The target was the toxin component of a bacterial toxin-antitoxin system.

Target sequence: MKYYDWNKEKNDLLKIERDISFEQVVIAIESGGLLEIVKHPNSRKYPNQKIYLVNIDNYVYLAPFVEDEEKIFLKTIIPSKKATRKYLFKGGDTK

Starting antibody Fv, numbered sequentially along each chain: VH: QVQLVQSGAEVKKPGASVKVSCKASGYTFDFGEVHWVRQAPGQGLEWMGYIFPNTGYTKYNEKFKGKATMTSDTSASTAYMELSSLRSDDTAVYYCARTEYDKFYMGYWGQGTTVTVSS VL: DIVMTQSPSTLSASVGDRVTITCKASQSVRKYLAWYQQKPGKAPKLLISDATSLESGVPSRFSGSGSGTEFTLTISSLQPDDFATYFCQQRFGKSITFGQGTKLEIK

The predicted pose of the binder on its target:
């Protein structure tokens, strides 16, 4: 079983600037909030990175990560209005 | 070698709006923050806010909420900053600057866009 | 907002001098401080990240030190290319703030 890790200073910054933490991302992944795992769109610059799309309190966050045999290292957390609309409110008003 | 190329100088009257563009070139569009920083003539640097282009997430300096609007077009690798209700004290050079998404500091800067607001 | 106060505002020095610029924060920013150099008519250039880490391509005569509320930028042997304005910048608070700048002039 791999464990989650991250830069503690980045986590501090995320709490201050974005009101979100890596702990909340892990909780969301482990409690059924993981919506999708995608490859990083810039595969040339970030060939070994993937992105968790996670639901936290009805909002979607992107959590880019790298992975080895022992651990998953979370890089940052980015709130996404576009992904929230796509995954939680997709289809808008069809009526 | 990331390059940020901003739109040209603007001369505006009080009450008008201006939209400055910042196009990334030389690399594929990075998954990083695009910051906007202004510098009035003979003055220091003032952070205005940033956008994370791939998600549309924005964070504004409170001073500029309602005044500045930051947007992006990822298909064009371009970020925009619009200032509304221009006043003469908005006369400044406006810089875009970028971080990598896992970095804290602005390592890439555009050349600056001079906005002059005069009667 | 965290206020960043630089000293001195203007510094006159000669080529070969050792110069020190100080940046004080109104509250702790831990090590989340950067130094930038700006020449007239040009964009700022990142010199030092995380208080002490020299950016790639920056001459080794530049160094940074400090943590918490007091930080210094040192140029060990001033060169002609170093006459510029220097800014500190914190990224610990809710908003990014810069110091007011230190203009380093030729004596």
């Amino acid at each position: 079983m791999k464990y989650y890790d991250w830069n503690k200073e980045k986590n501090d910054l995320l709490k201050i600037e974005r009101d979100i933490s890596f702990e909340q991302v892990v909780i969301a992944i482990e409690s059924g909030g993981l919506l999708e795992i995608v490859k990083h769109p810039n595969s040339r610059k970030y060939p070994n990175q993937k992105i968790y799309l996670v639901n936290i309190d009805n909002y979607v966050y992107l959590a880019p990560f790298v992975e080895d045999e022992e651990k998953i290292f979370l890089k940052t957390i980015i709130p996404s209005k576009k992904a929230t609309r796509k995954y939680l409110f997709k289809g808008g008003d069809t009526k | 070698q990331v390059q940020l190329v901003q739109s040209g100088a603007e001369v505006k009257k009080p009450g008008a709006s201006v939209k400055v563009s910042c196009k990334a070139s030389g690399y594929t569009f990075d998954f990083g923050e695009v910051h906007w920083v202004r510098q009035a003539p003979g003055q220091g640097l003032e952070w205005m806010g940033y956008i994370f282009p791939n998600t549309g997430y924005t964070k504004y300096n409170e001073k500029f909420k309602g005044k500045a609007t930051m947007t992006s077009d990822t298909s064009a690798s371009t970020a925009y900053m619009e200032l509304s209700s221009l006043r003469s004290d908005d006369t400044a050079v406006y810089y875009c600057a970028r971080t990598e998404y896992d970095k804290f500091y602005m390592g890439y800067w555009g050349q600056g866009t001079t906005v002059t607001v005069s009667s | 907002d965290i206020v960043m106060t630089q000293s001195p505002s203007t510094l006159s020095a000669s080529v070969g001098d050792r110069v020190t610029i100080t940046c004080k924060a109104s509250q702790s920013v831990r090590k989340y401080l950067a130094w930038y150099q700006q020449k007239p008519g040009k964009a700022p250039k990142l010199l030092i990240s995380d208080a002490t880490s020299l950016e790639s391509g920056v001459p080794s005569r530049f160094s940074g030190s400090g943590s918490g509320t007091e930080f210094t930028l040192t140029i060990s042997s001033l060169q002609p290319d170093d006459f510029a304005t220097y800014f500190c910048q914190q990224r610990f608070g809710k908003s990014i703030t810069f110091g007011q700048g230190t203009k380093l002039e030729i004596k």

Every structure and binding effect described here was predicted by computation, not measured.

The first mutant carried VH N54Y in CDR-H2, where Asn54 had only grazed target Lys82. With this replacement, predicted binding improved greatly, and the mutant became the best design so far. Tyr54 packed against target Pro41, suggesting that the larger ring reached a nonpolar surface that asparagine could not.

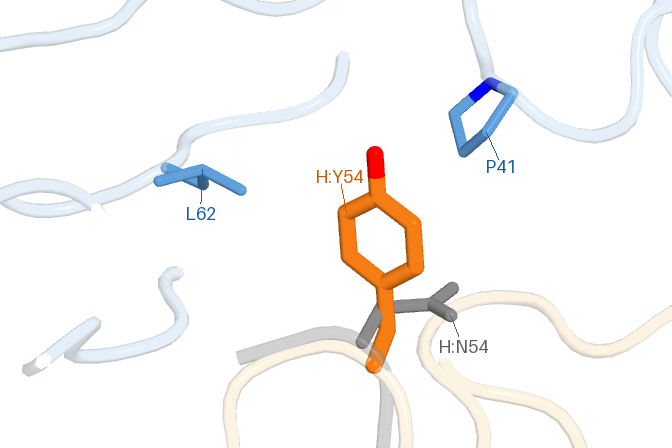
VH N54Y beside target Pro41 and Leu62, with the old side chain in gray, the new one in orange and target residues in blue. Each close-up shows one of several predicted models, with close polar atoms joined by dashes; the discussion ignores those that don't recur across predictions.

VH D30V/Y50Q replaced Asp30, which lay at the fringe of target Lys45 and Tyr46, and Tyr50, which hydrogen-bonded to target Glu17 and Arg18. The pair appeared strongly detrimental to modelled binding and was dropped. Val30 rested on target Pro41, but Gln50 kept neither hydrogen bond. Losing those bonds was a plausible cause, although removing an acid near Lys45 may have contributed.

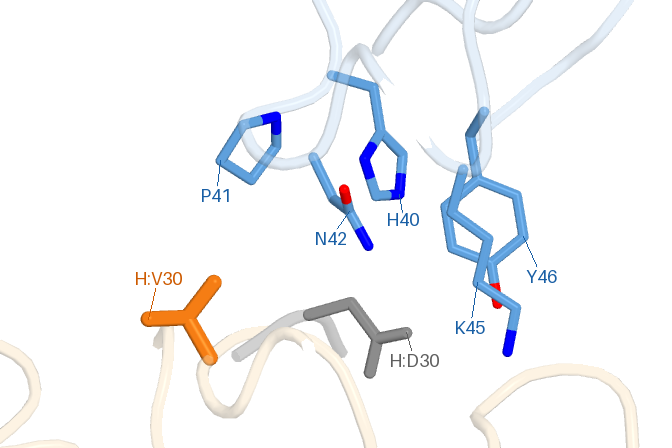
VH D30V with target His40, Pro41, Asn42, Lys45 and Tyr46.

VH K103Y/VL K94F exchanged two CDR3 lysines that lightly touched target Lys10 and Ile16, respectively. The computed change in binding was a decrease, and both lysines stayed. Neither ring found a firm partner, and VH Phe31, Phe52 and Phe104 lost their respective contacts with target Leu62, Arg18 and Glu9. The cost may therefore have been indirect.

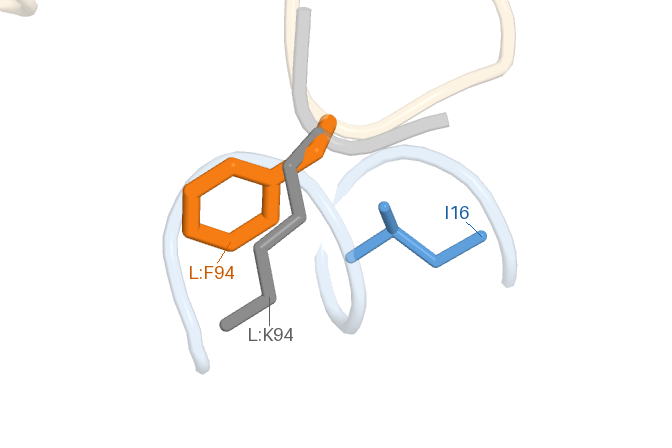
VL K94F with target Ile16.

The next mutant was VH T55R/VL Y32H. VH Thr55 had packed against target Ile78 and Ser80 and hydrogen-bonded to the Pro79 backbone, while VL Tyr32 had lain against target Glu9 and bonded to Asp12. The predicted grip on the target loosened sharply, and the mutant was set aside. His32 hydrogen-bonded to Glu9, but the binding pose shifted, leaving Arg55 loosely beside target Glu17, Arg18 and Asp19 and taking VH Phe31 off target His40, Ile51 and Leu62. The long, charged arginine probably did not fit the threonine's site, though it was not tested alone.

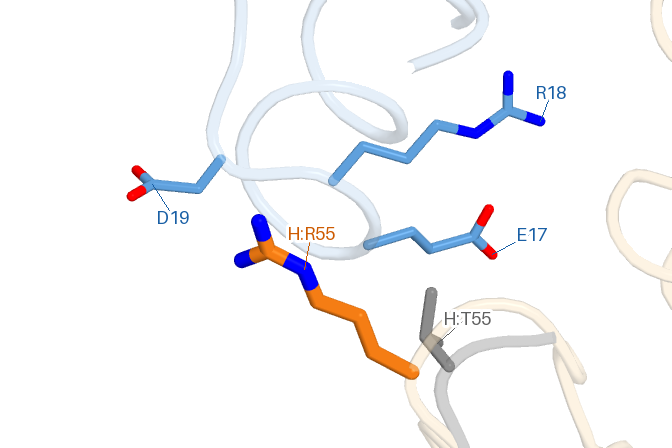
VH T55R with target Glu17, Arg18 and Asp19, the old binder laid onto the new pose.

VH G56E/VL Y32F changed a CDR-H2 glycine with no stable target contact and removed the CDR-L1 hydroxyl that bonded to target Asp12. Here predicted binding improved, and both replacements joined VH N54Y in the best design so far. Glu56 lay against target Lys82 and formed a salt bridge with Arg85, while neighbouring VH Thr55 gained backbone hydrogen bonds to target Lys81 and Lys82. Phe32 packed against target Glu9 and Leu13. An acid plausibly suited the basic helix, as a nonpolar ring suited the leucine.

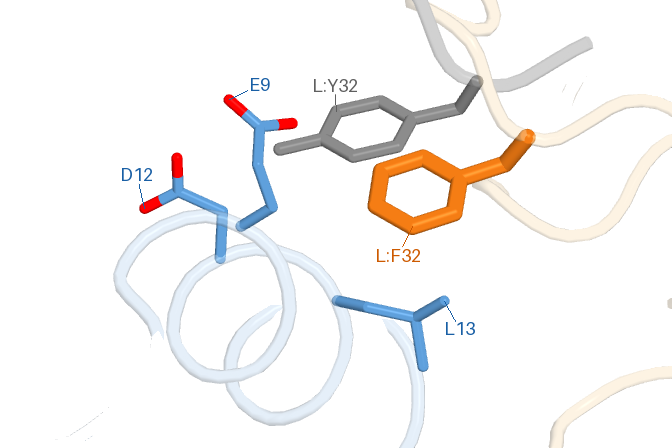
VL Y32F with target Glu9, Asp12 and Leu13.

VH F104T/VL F32Y altered two rings that touched target Leu13, with VH Phe104 also meeting target Lys10 and VL Phe32 meeting Glu9. The pair appeared inconsequential for predicted binding and was not kept. Tyr32 stayed on Leu13 and hydrogen-bonded to Glu9, whereas Thr104 made no lasting contact. The contacts did not explain why losing the CDR-H3 ring cost so little.

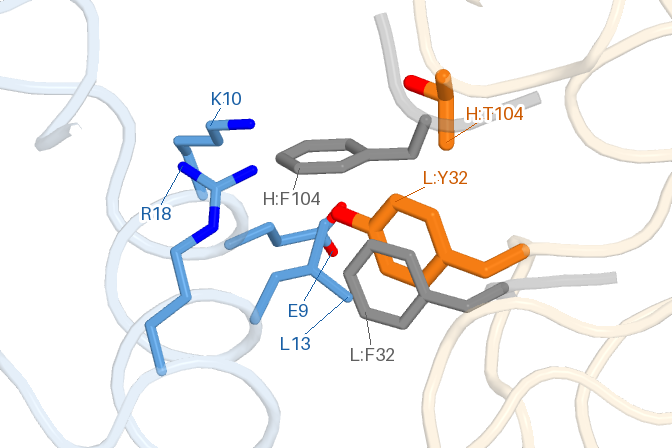
VL F32Y and VH F104T with target Glu9, Lys10, Leu13 and Arg18.

VH E56Y/VL R91Y replaced two charged residues. VH Glu56 had paired with target Arg85, and VL Arg91 with target Glu17, close to the like charge of Arg18. Computed binding showed essentially no change, and the best design so far stood. Tyr56 packed against target Lys81 and Lys82, Tyr91 only brushed target Leu13, and VH Lys59 took up a salt bridge to Glu17. These gains, with less repulsion near Arg18, may have offset the lost charge pairs.

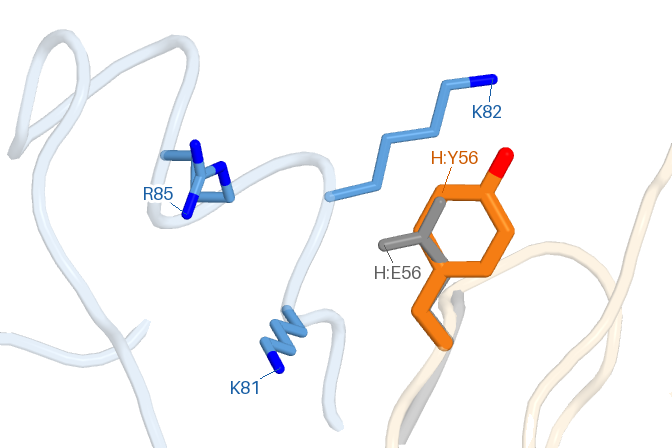
VH E56Y with target Lys81, Lys82 and Arg85.

VH F104W enlarged the ring that lay against target Lys10 and Leu13. The modelled grip neither tightened nor loosened, so phenylalanine stayed. Trp104 met the same two residues, suggesting that the extra aromatic surface found nothing more to cover.

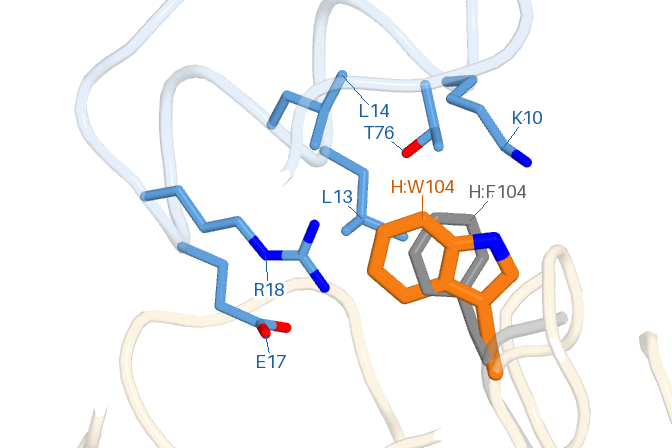
VH F104W with target Lys10, Leu13, Leu14, Glu17, Arg18 and Thr76.

VH F52Y/VL F92T changed VH Phe52, which contacted target Arg18 and Ile78, and VL Phe92, which covered Asp12, Leu13 and Ile16 on a target helix. For this pair, predicted binding suffered, and neither replacement was retained. Tyr52 kept its packing and added a hydrogen bond to Arg18, but Thr92 scarcely reached the helix. Loss of the CDR-L3 ring from that largely nonpolar patch was the likelier cause.

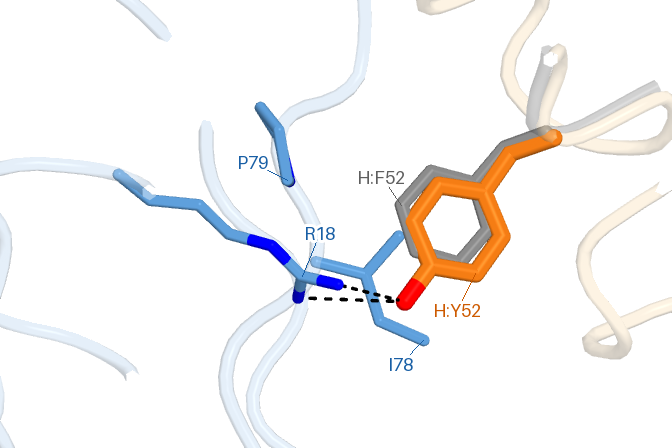
VH F52Y with target Arg18, Ile78 and Pro79.

VL F32Y alone restored the hydroxyl to the ring lying against target Glu9 and Leu13. It appeared detrimental to computed binding, and Phe32 was kept. Tyr32 hydrogen-bonded to target Asp12 and the Glu9 backbone but no longer packed against Leu13, and VH Thr55 lost its backbone bond to target Lys81. This isolated a benefit of phenylalanine over tyrosine. Leu13 packing may have mattered, since Tyr32 had retained it in the neutral pairing with VH F104T.

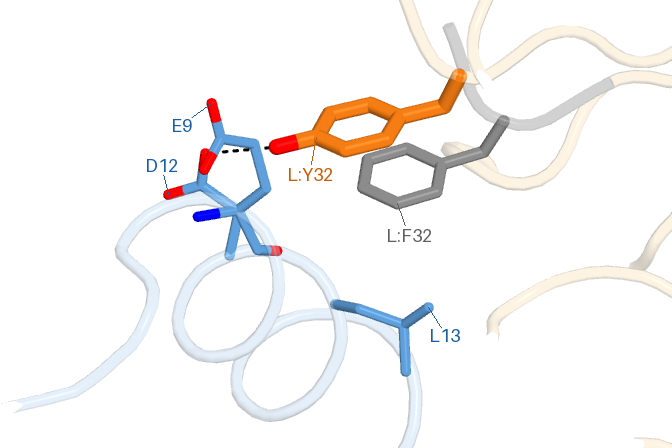
VL F32Y with target Glu9, Asp12 and Leu13.

VH T28S/F29I altered two CDR-H1 residues that hydrogen-bonded to target Asn42, Phe29 doing so through its backbone while also resting on target Pro41. The predicted change in binding was negligible, and the mutant was not carried forward. Ile29 preserved both contacts, while Ser28 only skimmed Asn42. Neither the ring nor the threonine's hydrogen bond seemed essential.

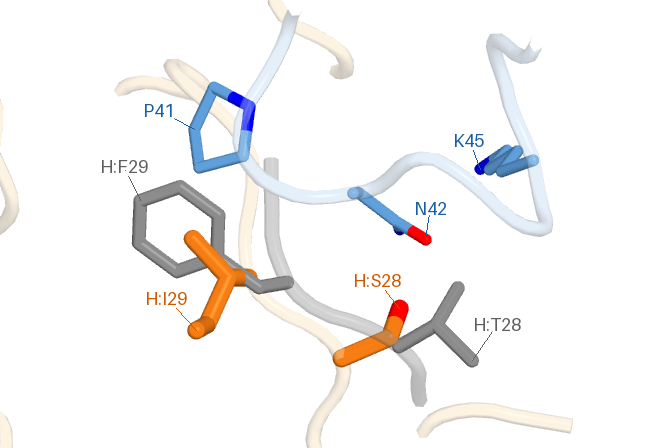
VH T28S/F29I with target Pro41, Asn42 and Lys45.

VH Y54G/T55Q replaced Tyr54, by then only in slight contact with target Pro41 and Lys82, and Thr55, which ran along the target from Ile78 to Lys82. The predicted grip loosened, and the mutant was discarded. Gly54 had no side chain to reach Pro41. Gln55 kept the packing and backbone-to-backbone bonds but traded the hydrogen bond to target Pro79 for one to Ser80. Either that trade or a more flexible loop lacking its ring could have been responsible.

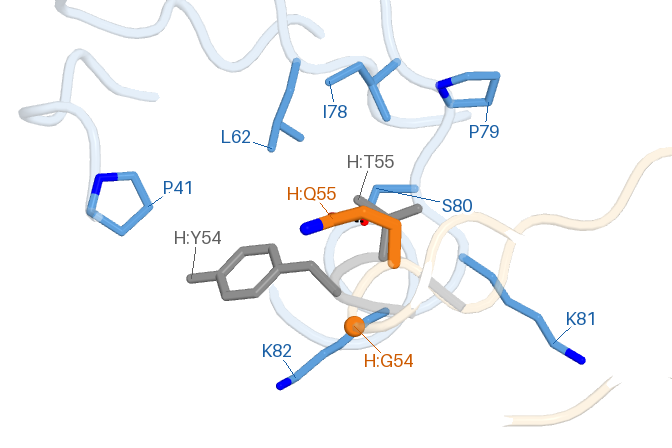
VH Y54G/T55Q with target Pro41, Leu62 and Ile78 through Lys82.

VH T28D/F104E placed acids where Thr28 had hydrogen-bonded to target Asn42 and Phe104 had lain against target Lys10 and Leu13. With these replacements, modelled binding improved, giving a new best design so far. Asp28 packed against Asn42, and Glu104 formed a salt bridge with Lys10 while still touching Leu13. That charge pair was a likely contributor, although neither replacement was tested alone. The gain came even though VH Asp30 and Glu100 lost their salt bridges to target Lys45.

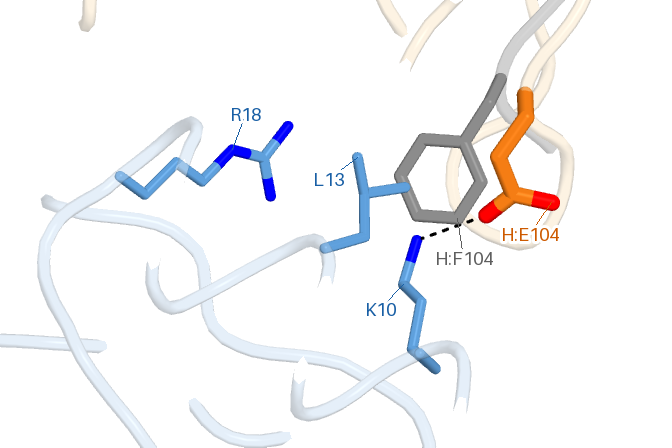
VH F104E with target Lys10, Leu13 and Arg18.

VL R30I/F32N replaced Arg30, which formed salt bridges with target Glu9 and Asp12, and Phe32, which rested on Glu9 and Leu13. The pair appeared to make little difference to predicted binding and was not adopted. Both new side chains made only marginal contact. VH Glu100 regained its bridge to target Lys45 and VL Arg91 packed against Leu13, which may have compensated, but the contacts did not fully explain the tolerance.

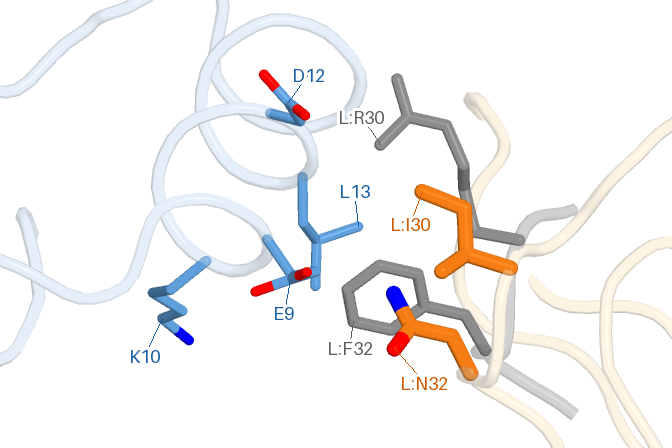
VL R30I/F32N with target Glu9, Lys10, Asp12 and Leu13.

VH T55N/VL G93N changed the threonine held against target Ile78 through Lys82 and a CDR-L3 glycine at the edge of target Ile16 and Glu17. The computed change in binding was a large decrease, and the best design so far stood. The mutant could not be placed reliably on the target, so no contacts could explain the result. Poor tolerance at VH position 55 would fit the earlier mutants, though the VL loop may also have needed its glycine.

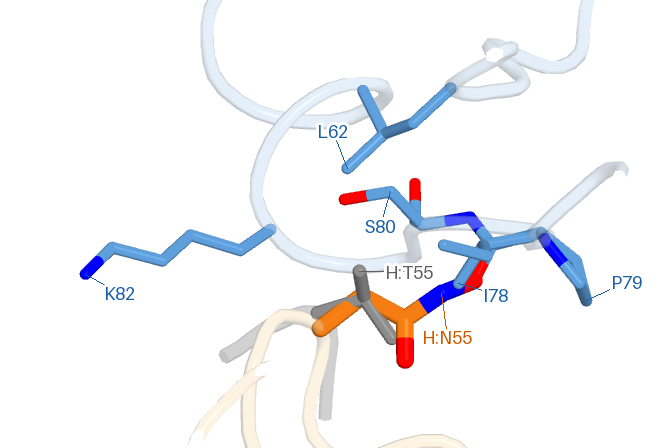
VH T55N with target Leu62, Ile78, Pro79, Ser80 and Lys82.

VH F31Y/Y101W enlarged two aromatic residues. Phe31 had nestled among target His40, Pro41, Ile51, Pro64 and Ile78, while Tyr101 had contacted target Tyr46, Pro64 and Thr76 and hydrogen-bonded to Gln49. The modelled grip loosened, and neither replacement was kept. Tyr31 lay against the target's His40 to Asn42 loop, and Trp101 now covered Ile51, Pro64 and Ile78. The added hydroxyl may have been unsuited to that nonpolar patch, or the tryptophan may have crowded it out.

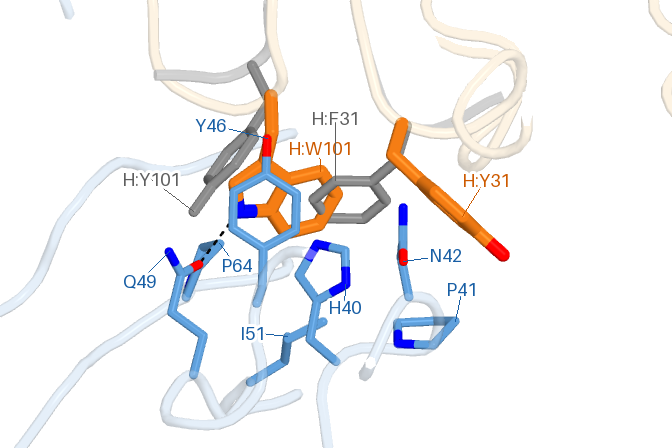
VH F31Y/Y101W with target His40, Pro41, Asn42, Tyr46, Gln49, Ile51 and Pro64.

VL F92W enlarged the ring covering target Asp12, Leu13 and Ile16. In this case predicted binding was essentially unaffected, and Phe92 stayed. Trp92 touched the same residues, suggesting that phenylalanine already covered the useful surface.

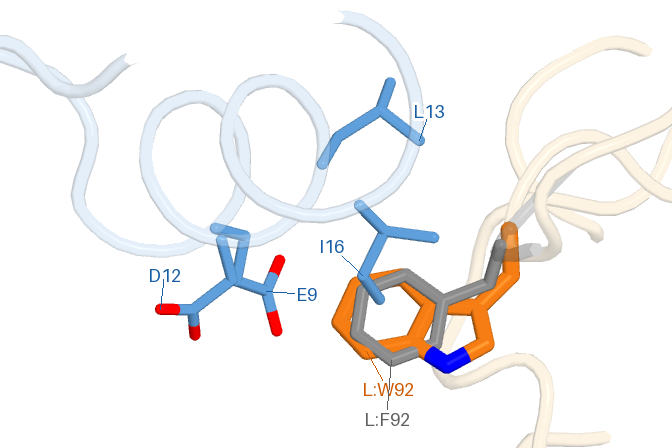
VL F92W with target Glu9, Asp12, Leu13 and Ile16.

The best design overall carried VH T28D/N54Y/G56E/F104E and VL Y32F. It was predicted to bind far better than the starting Fv, and its interface was modelled with confidence.

Final sequence: VH: QVQLVQSGAEVKKPGASVKVSCKASGYDFDFGEVHWVRQAPGQGLEWMGYIFPYTEYTKYNEKFKGKATMTSDTSASTAYMELSSLRSDDTAVYYCARTEYDKEYMGYWGQGTTVTVSS VL: DIVMTQSPSTLSASVGDRVTITCKASQSVRKFLAWYQQKPGKAPKLLISDATSLESGVPSRFSGSGSGTEFTLTISSLQPDDFATYFCQQRFGKSITFGQGTKLEIK

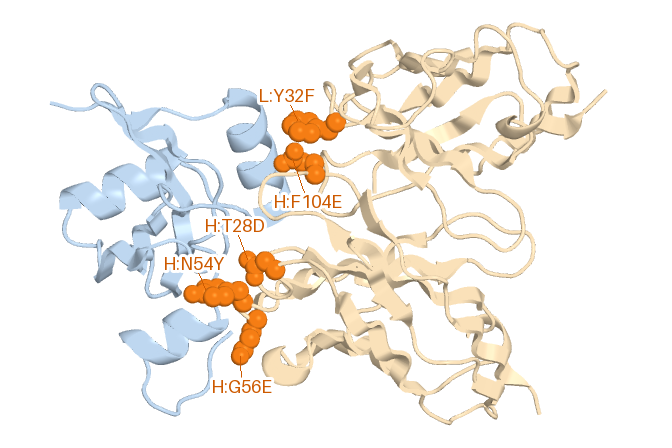
The whole final complex, with the target in pale blue, the binder in pale orange and side chains that differ from the start as orange spheres.

The predictions favored aromatic side chains on the target's nonpolar surfaces: VH Phe31 among Ile51, Pro64 and Ile78, VH Tyr101 beside it, VH Tyr54 at Pro41 and Leu62, and phenylalanine or tryptophan at VL position 92 over Leu13 and Ile16. Tyr54 gave the clearest single gain. At VL position 32, phenylalanine was preferred to tyrosine, although polar residues were tolerated in some pairs. The favored designs also kept the compact VH Thr55 bonded to the target backbone at Pro79, Lys81 and Lys82, and VH Tyr50 bonded to target Glu17 and Arg18.

Acids at VH positions 56 and 104, facing target Arg85 and Lys10, and at VH position 28 belonged to favored pairs, though these sites also accepted other side chains. The predictions gave no reward for enlarging well-placed rings to tryptophan. On the evidence of paired replacements, they argued against replacing VH Thr55 or Tyr50, shrinking VL Phe92, enlarging VH Phe31 and Tyr101 together, or putting rings at VH position 103 and VL position 94, where they found little to touch.